# Redesigning an antibody Fv against Heliobacterium septation protein SpoVG

Target sequence: MMITNVQISQVNLDKIKAIVSITFDDALTVNDIRIIEGPKGKIVEMPRRRPMNDVNKYIAHPLTTQAWQMITDSIMEAYEKSTTEGNQREG

Starting Fv, numbered sequentially along its heavy (H:) and light (L:) chains: VH: QVQLQQSGAELMKPGASVKISCKATGYTFRKHLMEWVKQRPGHGLEWIGEIDLEAGKANYNEKFKGKATFTADTSSNTAYMQLSSLTSEDSAVYYCARYYVTMPAPFEYWGQGTSVTVSS VL: DIKMTQSPSSMYASLGERVTITCKASQDIDDYLSWFQQKPGKSPKTLIYRADNLADGVPSRFSGSGSGQDYSLTISSLEYEDMGIYYCLQYYSDPYTFGSGTKLEIK

Structure prediction before any mutation:
């Protein structure tokens, strides 16, 4: 399973820095992933529904450490490129 | 599977220095910090500081500046903490632990601990 | 430095009981709070991160709650293997600081 597209929508609303969509194998897209500013750097938060008892709160989330690493590394690489390219093109 | 293996127990004399190692096995995540923690009976857990294994950049709890020094060897995936000018107050179990910043799970994996005993 | 006030310092509970342990921060820590379990002679084990996220491999009877300055760890139905010392940690601001611990014993 490969990530075939990462779309970054920069929003800069307080601690929320971007809304992200990722596409796997040109076949499945996960929307509403957030990039949030944390105390030690940016955080990738998977889409979640409103709180419910002890039920899994994420609409979609990685099941393995390798999947977490692949997804977060791809998202952060794309985010860094979009921020750098935007700044340099205008400047 | 990620594991953190620390060096063995140390019995030290006052005034000496000791160097504790923490070797990570498994794969390395982007934006990882190695955390160091001191545990003494009656004093609980204290954060000593952290080091970025790739950048080699350290961040210390002010309380431990001058006492602890962090280094890293990225080729062996090993972090080090040196404690200088040992006193009885330095007798403790010392832990390394990993912090994966992007999925903010602090202290996600812990080393087994290294006991340091400073005699008399 | 942010002070973490953890209570109770110790407690006894029966198997199957609901157990709640609390931590209060001296300032708002924006949910940057984790809970750890430590058994005798062992390293701490992460239970909860970011206040209410269950760490991988942790039983679903553990849950975290709270916001701002006030946080809780709940064990919905106590099991024998849950004996140990529980710590909270704030990681919002340097230096990171731990609660003093709660020793949980089973009758």
């Amino acid at each position: 399973m490969m990530i075939t597209n990462v779309q970054i929508s920069q929003v800069n609303l307080d601690k929320i820095k971007a809304i992200v969509s990722i596409t796997f194998d040109d076949a499945l897209t996960v929307n509403d992933i957030r990039i949030i500013e944390g105390p030690k750097g940016k955080i990738v938060e998977m889409p979640r529904r409103r709180p419910m008892n002890d039920v899994n709160k994420y609409i979609a989330h990685p099941l393995t450490t390798q999947a977490w690493q692949m997804i977060t590394d791809s998202i952060m690489e794309a985010y860094e490129k979009s921020t750098t390219e935007g700044n340099q093109r205008e400047g | 599977q990620v594991q953190l293996q620390q060096s063995g127990a140390e019995l030290m004399k006052p005034g000496a220095s000791v160097k504790i190692s923490c070797k990570a096995t498994g794969y390395t995540f982007r934006k990882h910090l190695m955390e160091w923690v001191k545990q003494r009976p009656g004093h609980g857990l204290e954060w000593i500081g952290e080091i970025d294994l790739e950048a080699g950049k350290a961040n210390y709890n002010e309380k431990f500046k001058g006492k602890a020094t962090f280094t890293a060897d990225t080729s062996s995936n090993t972090a080090y903490m040196q404690l200088s000018s040992l006193t009885s107050e330095d007798s403790a179990v010392y832990y390394c632990a990993r912090y994966y910043v992007t999925m903010p799970a602090p202290f996600e994996y812990w080393g087994q601990g290294t006991s340091v005993t400073v005699s008399s | 430095d942010i002070k973490m006030t953890q209570s109770p310092s110790s407690m006894y509970a029966s198997l199957g009981e609901r157990v709640t342990i609390t931590c209060k921060a001296s300032q708002d820590i924006d949910d940057y709070l984790s809970w750890f379990q430590q058994k005798p002679g062992k390293s701490p084990k992460t239970l909860i991160y970011r206040a209410d996220n269950l760490a991988d491999g942790v039983p679903s009877r553990f849950s975290g709650s709270g916001s701002g300055q006030d946080y809780s760890l709940t064990i919905s139905s106590l099991e024998y293997e849950d004996m140990g010392i529980y710590y909270c940690l704030q990681y919002y601001s340097d230096p990171y600081t731990f609660g003093s611990g709660t020793k949980l014993e089973i009758k």

All structures and binding effects described here were computed, and none was measured.

## H:glutamate 50 to arginine

H:Glu50, in CDR-H2, formed a salt bridge with target Lys40. Grafting arginine into this position greatly loosened the predicted grip, so the starting design remained the baseline. The mutant had no reliable modelled pose. Reversing the charge probably turned attraction to the lysine into repulsion.

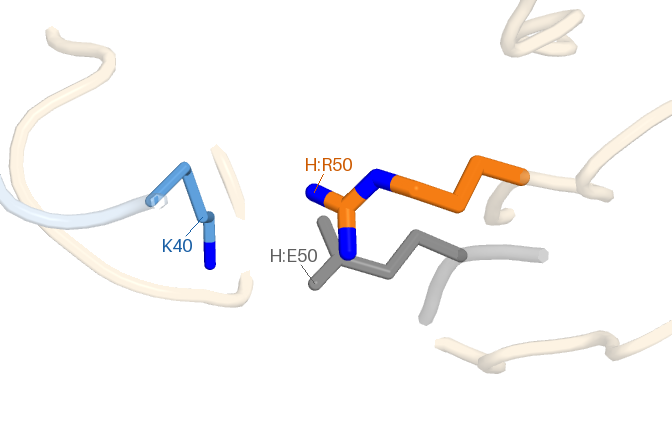
H:glutamate 50 to arginine beside target Lys40, with the old side chain gray, the new one orange and target residues blue. In every panel, a dashed line is a polar contact in that particular model; the text counts only contacts that most of the models share.

## L:arginine 50 to glycine and L:tyrosine 92 to histidine

L:Arg50, in CDR-L2, paired with target Glu45, while L:Tyr92, in CDR-L3, grazed target Pro39. Introducing both replacements lowered the predicted affinity, and they were dropped. Histidine still grazed the proline, but glycine made no lasting contact, and L:Asn53 lost its hydrogen bond to target Tyr58. The missing salt bridge was a plausible cause, though neither replacement was tested alone.

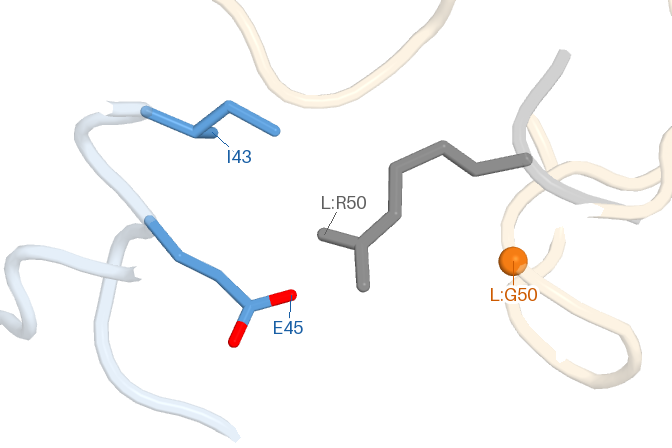
L:arginine 50 to glycine, with target Ile43 and Glu45.

## H:tyrosine 99 to serine

H:Tyr99, in CDR-H3, lay against target Lys40. With serine there, the target was expected to find the binder a looser partner, so tyrosine stayed. Serine was apparently too short to reach the lysine, whose hydrocarbon stem can rest against an aromatic ring.

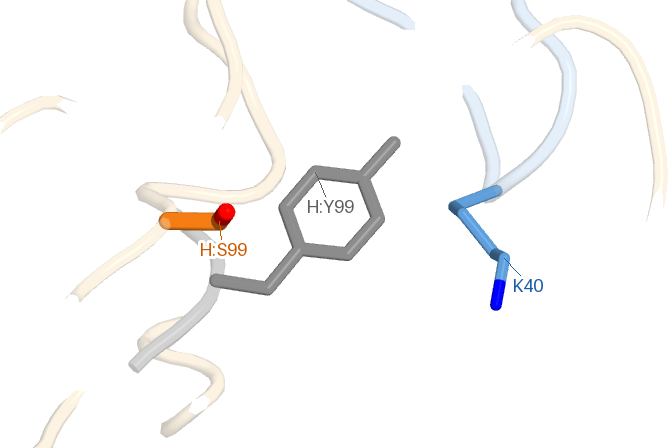
H:tyrosine 99 to serine, with target Lys40.

## H:methionine 103 to arginine

H:Met103, in CDR-H3, rested on Trp68 in a target helix. Predicted affinity went up, and this mutant became the baseline. Arginine kept the contact, while L:Tyr92 settled against target Pro39 and L:Tyr96 gained a hydrogen bond to target Lys40. A flat, positive group like arginine's can interact favorably with a tryptophan ring, which may explain the gain.

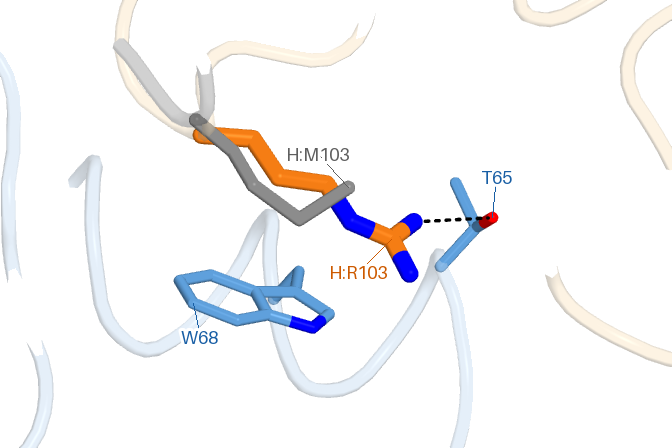
H:methionine 103 to arginine, with target Thr65 and Trp68.

## H:threonine 102 to leucine and H:proline 104 to valine

Also in CDR-H3, H:Thr102 touched target Thr72 and made a backbone-to-backbone hydrogen bond with target Val44, while H:Pro104 leaned on target Ile43. In the model, the pair appeared to leave the binder no better or worse at binding, and it was set aside.

Leucine kept the old contacts and added target Lys42 and Met76, and valine still met Ile43. Losses elsewhere, including the salt bridge from L:Asp30 to target Lys15, may have offset the extra packing.

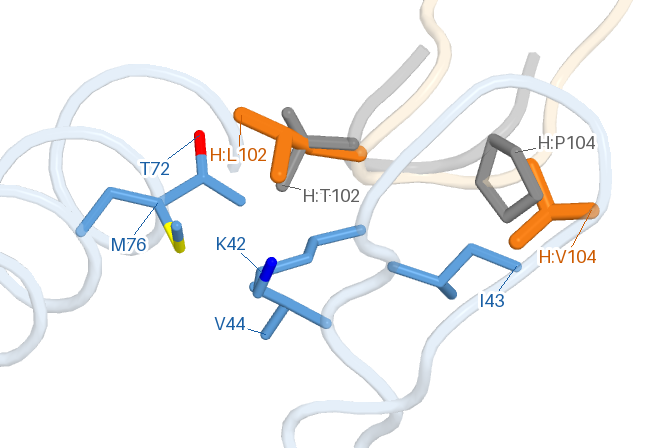
H:threonine 102 to leucine and H:proline 104 to valine, with target Lys42, Ile43, Val44, Thr72 and Met76.

## H:arginine 30 to threonine and L:tyrosine 96 to threonine

H:Arg30, in CDR-H1, formed a salt bridge with target Glu80. L:Tyr96, in CDR-L3, lay against target Lys40 and hydrogen-bonded to it. Once both were replaced, the binder was predicted to grip more tightly, making this the new baseline.

Neither threonine held a contact. However, H:Lys31 gained a salt bridge to target Asp73, H:Thr102 a hydrogen bond to target Thr72, and H:Tyr109 a contact with target Thr65. The heavy chain may have settled better along that helix, but neither replacement could be credited individually.

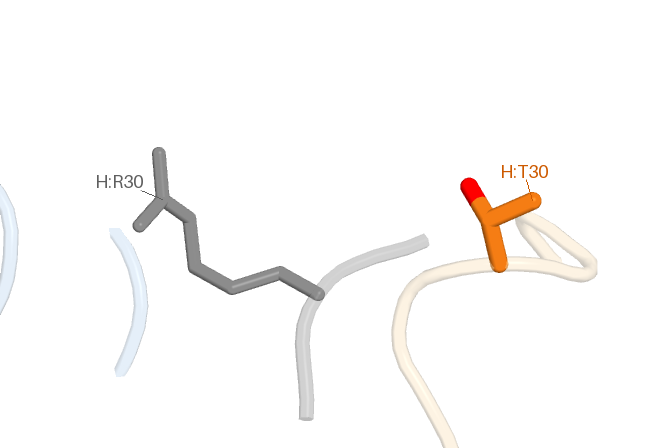
H:arginine 30 to threonine, with the old binder laid onto the new pose and no target residue near enough to draw.

## H:tyrosine 100 to alanine, L:tyrosine 49 to phenylalanine, L:aspartate 52 to asparagine and L:aspartate 56 to threonine

H:Tyr100, in CDR-H3, lay along target Trp68, Gln69 and Thr72, hydrogen-bonding to the backbone of the first two and to Thr72. Framework residue L:Tyr49 brushed target Trp68. In CDR-L2, L:Asp52 skimmed target Tyr58, and L:Asp56 touched target Thr64 and hydrogen-bonded to the backbone of Thr65. Grafting all four replacements onto the baseline loosened its predicted grip, and none was kept.

Phenylalanine, asparagine and threonine met target Trp68, Asn56 and Thr64 respectively, but alanine held nothing. The pose shifted, breaking the bonds from H:Lys31, H:His32 and H:Arg98 to target Asp73, Gln69 and Thr65. Losing the well-connected H:Tyr100 was the likeliest cause, though it was not isolated.

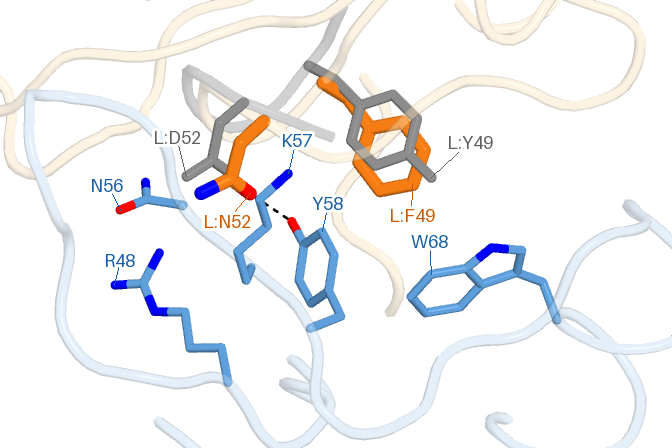
L:aspartate 52 to asparagine and L:tyrosine 49 to phenylalanine, with target Arg48, Asn56, Lys57, Tyr58 and Trp68.

## L:tyrosine 92 to aspartate and L:threonine 96 to phenylalanine

L:Tyr92 only brushed target Pro39, and L:Thr96 had no stable partner. Introducing the pair kept predicted affinity about level, and the baseline stood. Aspartate remained marginal, while phenylalanine restored a ring against target Lys40, a contact that seemed to add little here.

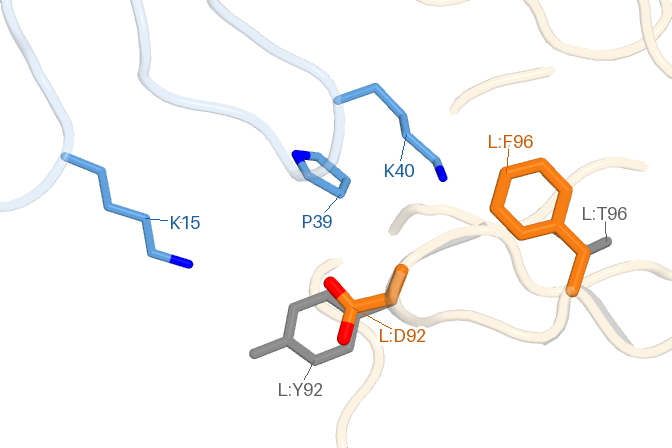
L:tyrosine 92 to aspartate and L:threonine 96 to phenylalanine, with target Lys15, Pro39 and Lys40.

## H:threonine 102 to tyrosine and L:threonine 96 to phenylalanine

H:Thr102 hydrogen-bonded to target Thr72 and the Val44 backbone, while L:Thr96 remained unengaged. With these replacements, the target was expected to find the binder a far looser partner, and the mutant was discarded.

Tyrosine kept the backbone bond and lay against target Thr72 and Met76, and phenylalanine met target Lys40. But the Thr72 hydrogen bond disappeared, as did the helix bonds from H:Lys31, H:His32 and H:Arg98. Since phenylalanine had been tolerated in the previous mutant, the bulky tyrosine probably fitted poorly in this version of the loop.

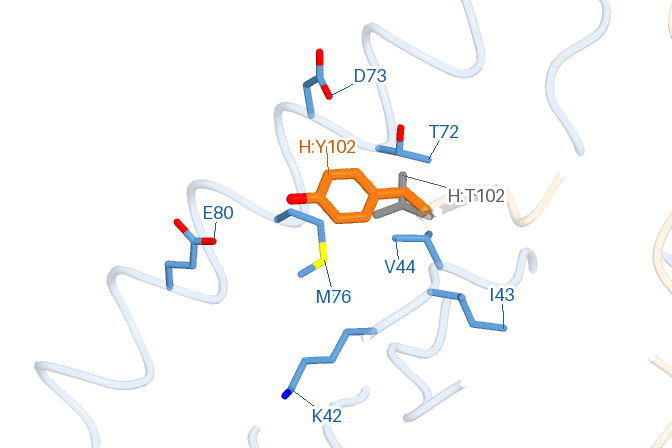
H:threonine 102 to tyrosine, with target residues including Val44, Thr72, Asp73 and Met76.

## L:aspartate 31 to lysine

L:Asp31, in CDR-L1, had no persistent target contact. Predicted affinity came out flat, so aspartate stayed. Lysine placed a like charge near target Arg48, but its flexible side chain may have limited the penalty.

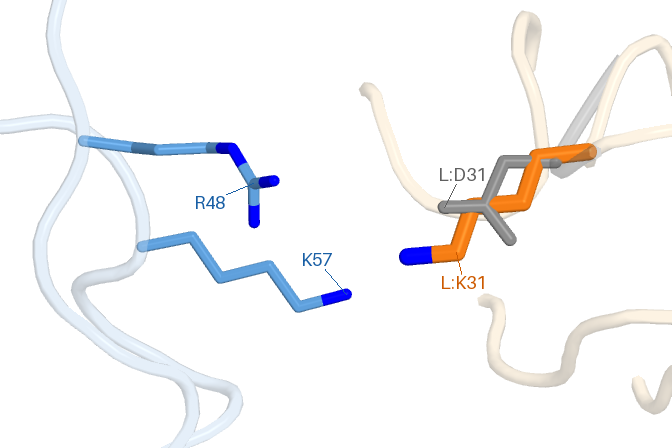
L:aspartate 31 to lysine, with target Arg48 and Lys57.

## L:tyrosine 92 to aspartate

L:Tyr92, still only skimming target Pro39, was now replaced alone. Modelled binding appeared neither better nor worse, and the baseline was retained. Aspartate touched the proline just as lightly, suggesting that this position contributed little.

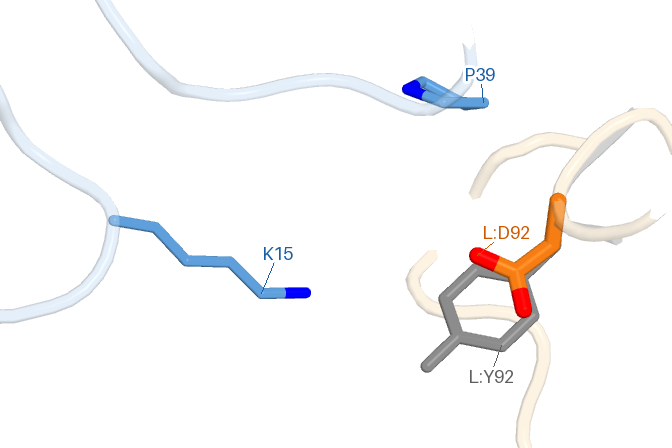
L:tyrosine 92 to aspartate, with target Lys15 and Pro39.

## H:threonine 102 to tyrosine, H:proline 104 to glycine, H:alanine 105 to methionine and L:threonine 96 to phenylalanine

H:Thr102 engaged target Val44 and Thr72, and H:Pro104 rested on target Ile43. H:Ala105 and L:Thr96 had no regular partners. Once all four replacements were made, the binder was predicted to grip more tightly than the baseline, and took its place.

Tyrosine again kept the Val44 bond and met target Thr72 and Met76, with phenylalanine against target Lys40. This time the helix bonds survived. Glycine hardly reached Ile43 and methionine held no contact, yet only these two distinguished this mutant from the much poorer tyrosine and phenylalanine pair. Exchanging rigid proline for flexible glycine may have let the loop accommodate the ring, although methionine could also have contributed.

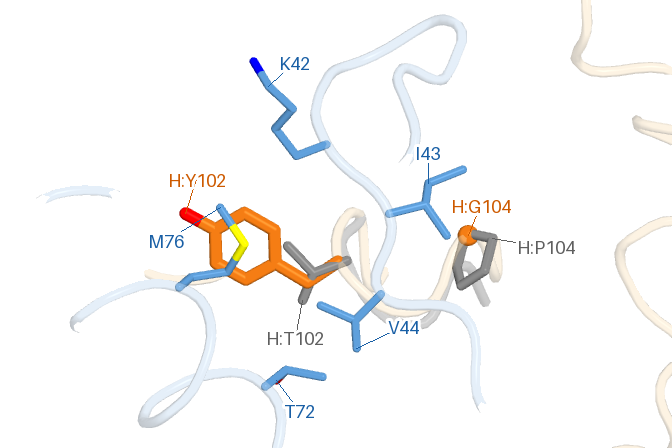
H:threonine 102 to tyrosine and H:proline 104 to glycine, with target Lys42, Ile43, Val44, Thr72 and Met76.

## L:aspartate 52 to glutamine

In this baseline, L:Asp52 formed salt bridges with target Arg48 and Lys57. Grafting in glutamine left the predicted grip essentially unchanged, and it was not adopted. A new hydrogen bond to target Asn56 may have compensated for the lost bridges.

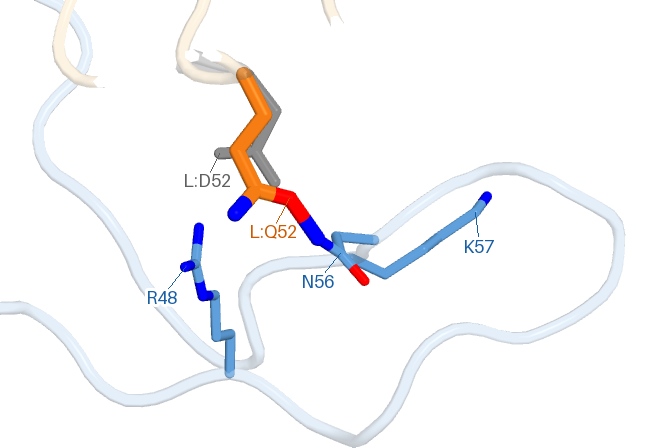
L:aspartate 52 to glutamine, with target Arg48, Asn56 and Lys57.

## H:tyrosine 100 to arginine, H:tyrosine 102 to methionine, H:arginine 103 to histidine and H:glycine 104 to alanine

H:Tyr100 engaged target Trp68, Gln69 and Thr72, and H:Tyr102 engaged target Val44, Thr72 and Met76. H:Arg103 lay on target Trp68, while H:Gly104 grazed target Ile43. Introducing these replacements sharply lowered the predicted affinity, and all were dropped.

Arginine made only glancing contacts. Methionine kept Val44 and Met76, histidine kept Trp68, and both touched the target's C-terminal tail, while alanine met Ile43. H:Lys31 and H:His32 lost their helix bonds, as when H:Tyr100 was last replaced. That again implicated the tyrosine without isolating it.

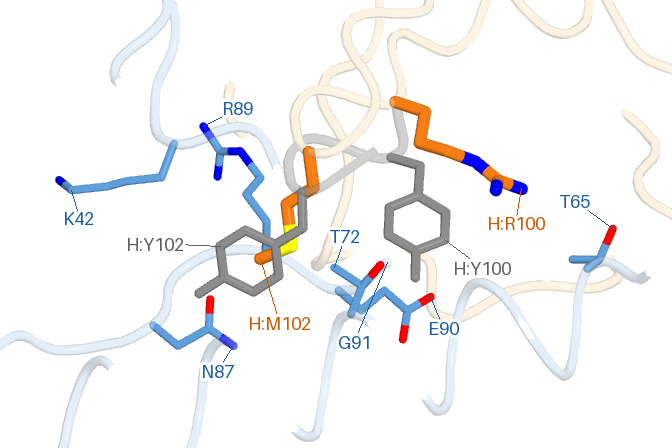
H:tyrosine 102 to methionine and H:tyrosine 100 to arginine, with target residues including Thr65, Thr72, Arg89, Glu90 and Gly91.

## H:glutamate 50 to aspartate and H:glycine 104 to tyrosine

H:Glu50 lay against target Lys40 and paired with its charge, while H:Gly104 scarcely met target Ile43. The target was expected to find this mutant a looser partner, so the baseline held.

The shorter aspartate kept the salt bridge but lost the packing. Tyrosine reached target Pro39 and Ile43, but L:Tyr32 lost Ile43 and L:Asp30 lost target Lys15. The new ring may have crowded CDR-L1, though either replacement could have been responsible.

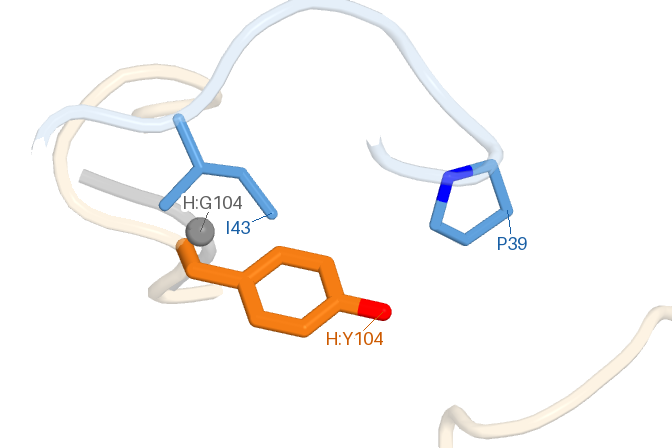
H:glycine 104 to tyrosine, with target Pro39 and Ile43.

## H:leucine 33 to methionine

H:Leu33, in CDR-H1, sat against target Lys40. Predicted affinity stayed level, and leucine was retained. Methionine touched the lysine only lightly, a loss perhaps balanced by a new contact between H:Tyr102 and target Lys42.

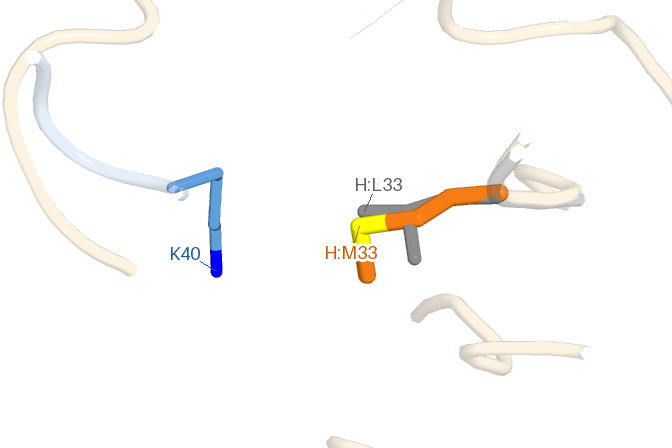
H:leucine 33 to methionine, with target Lys40.

## The final design and the target's preferences

The best design carried H:Thr30, H:Tyr102, H:Arg103, H:Gly104, H:Met105 and L:Phe96. It was predicted to bind far better than the starting Fv, with a confidently modelled interface.

Final sequence: VH: QVQLQQSGAELMKPGASVKISCKATGYTFTKHLMEWVKQRPGHGLEWIGEIDLEAGKANYNEKFKGKATFTADTSSNTAYMQLSSLTSEDSAVYYCARYYVYRGMPFEYWGQGTSVTVSS VL: DIKMTQSPSSMYASLGERVTITCKASQDIDDYLSWFQQKPGKSPKTLIYRADNLADGVPSRFSGSGSGQDYSLTISSLEYEDMGIYYCLQYYSDPFTFGSGTKLEIK

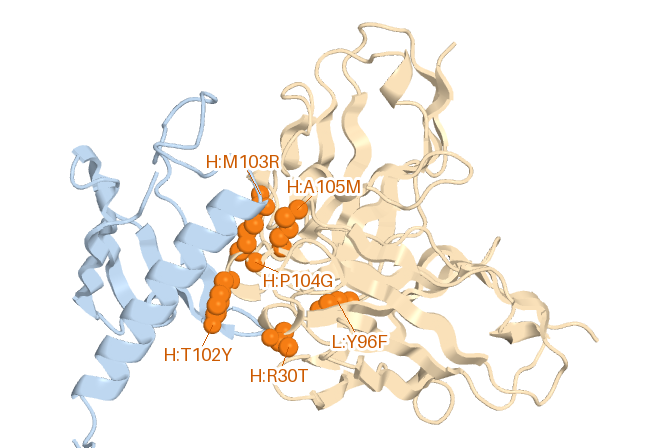
The final complex, with the target pale blue, the binder pale orange and side chains that differ from the start as orange spheres.

The predictions favored surrounding target Lys40 with acids, H:Glu50 and L:Asp94, and with the ring of H:Tyr99. Along the target helix, they favored arginine at H:103 against Trp68 and designs that kept H:Tyr100 and the bonds from H:Lys31, H:His32 and H:Arg98. Position H:102 consistently bonded to the target Val44 backbone, but tyrosine there was favored only alongside H:Gly104 and H:Met105. L:Arg50 seemed worth keeping opposite target Glu45, whereas L:31, L:52, L:92 and H:33 tolerated single replacements.

The computed results argued against a positive charge at H:50, a small residue at H:99, and a bulky ring at H:102 in the otherwise unchanged proline-containing loop. Less certainly, they argued against replacing H:Tyr100 or placing a ring at H:104.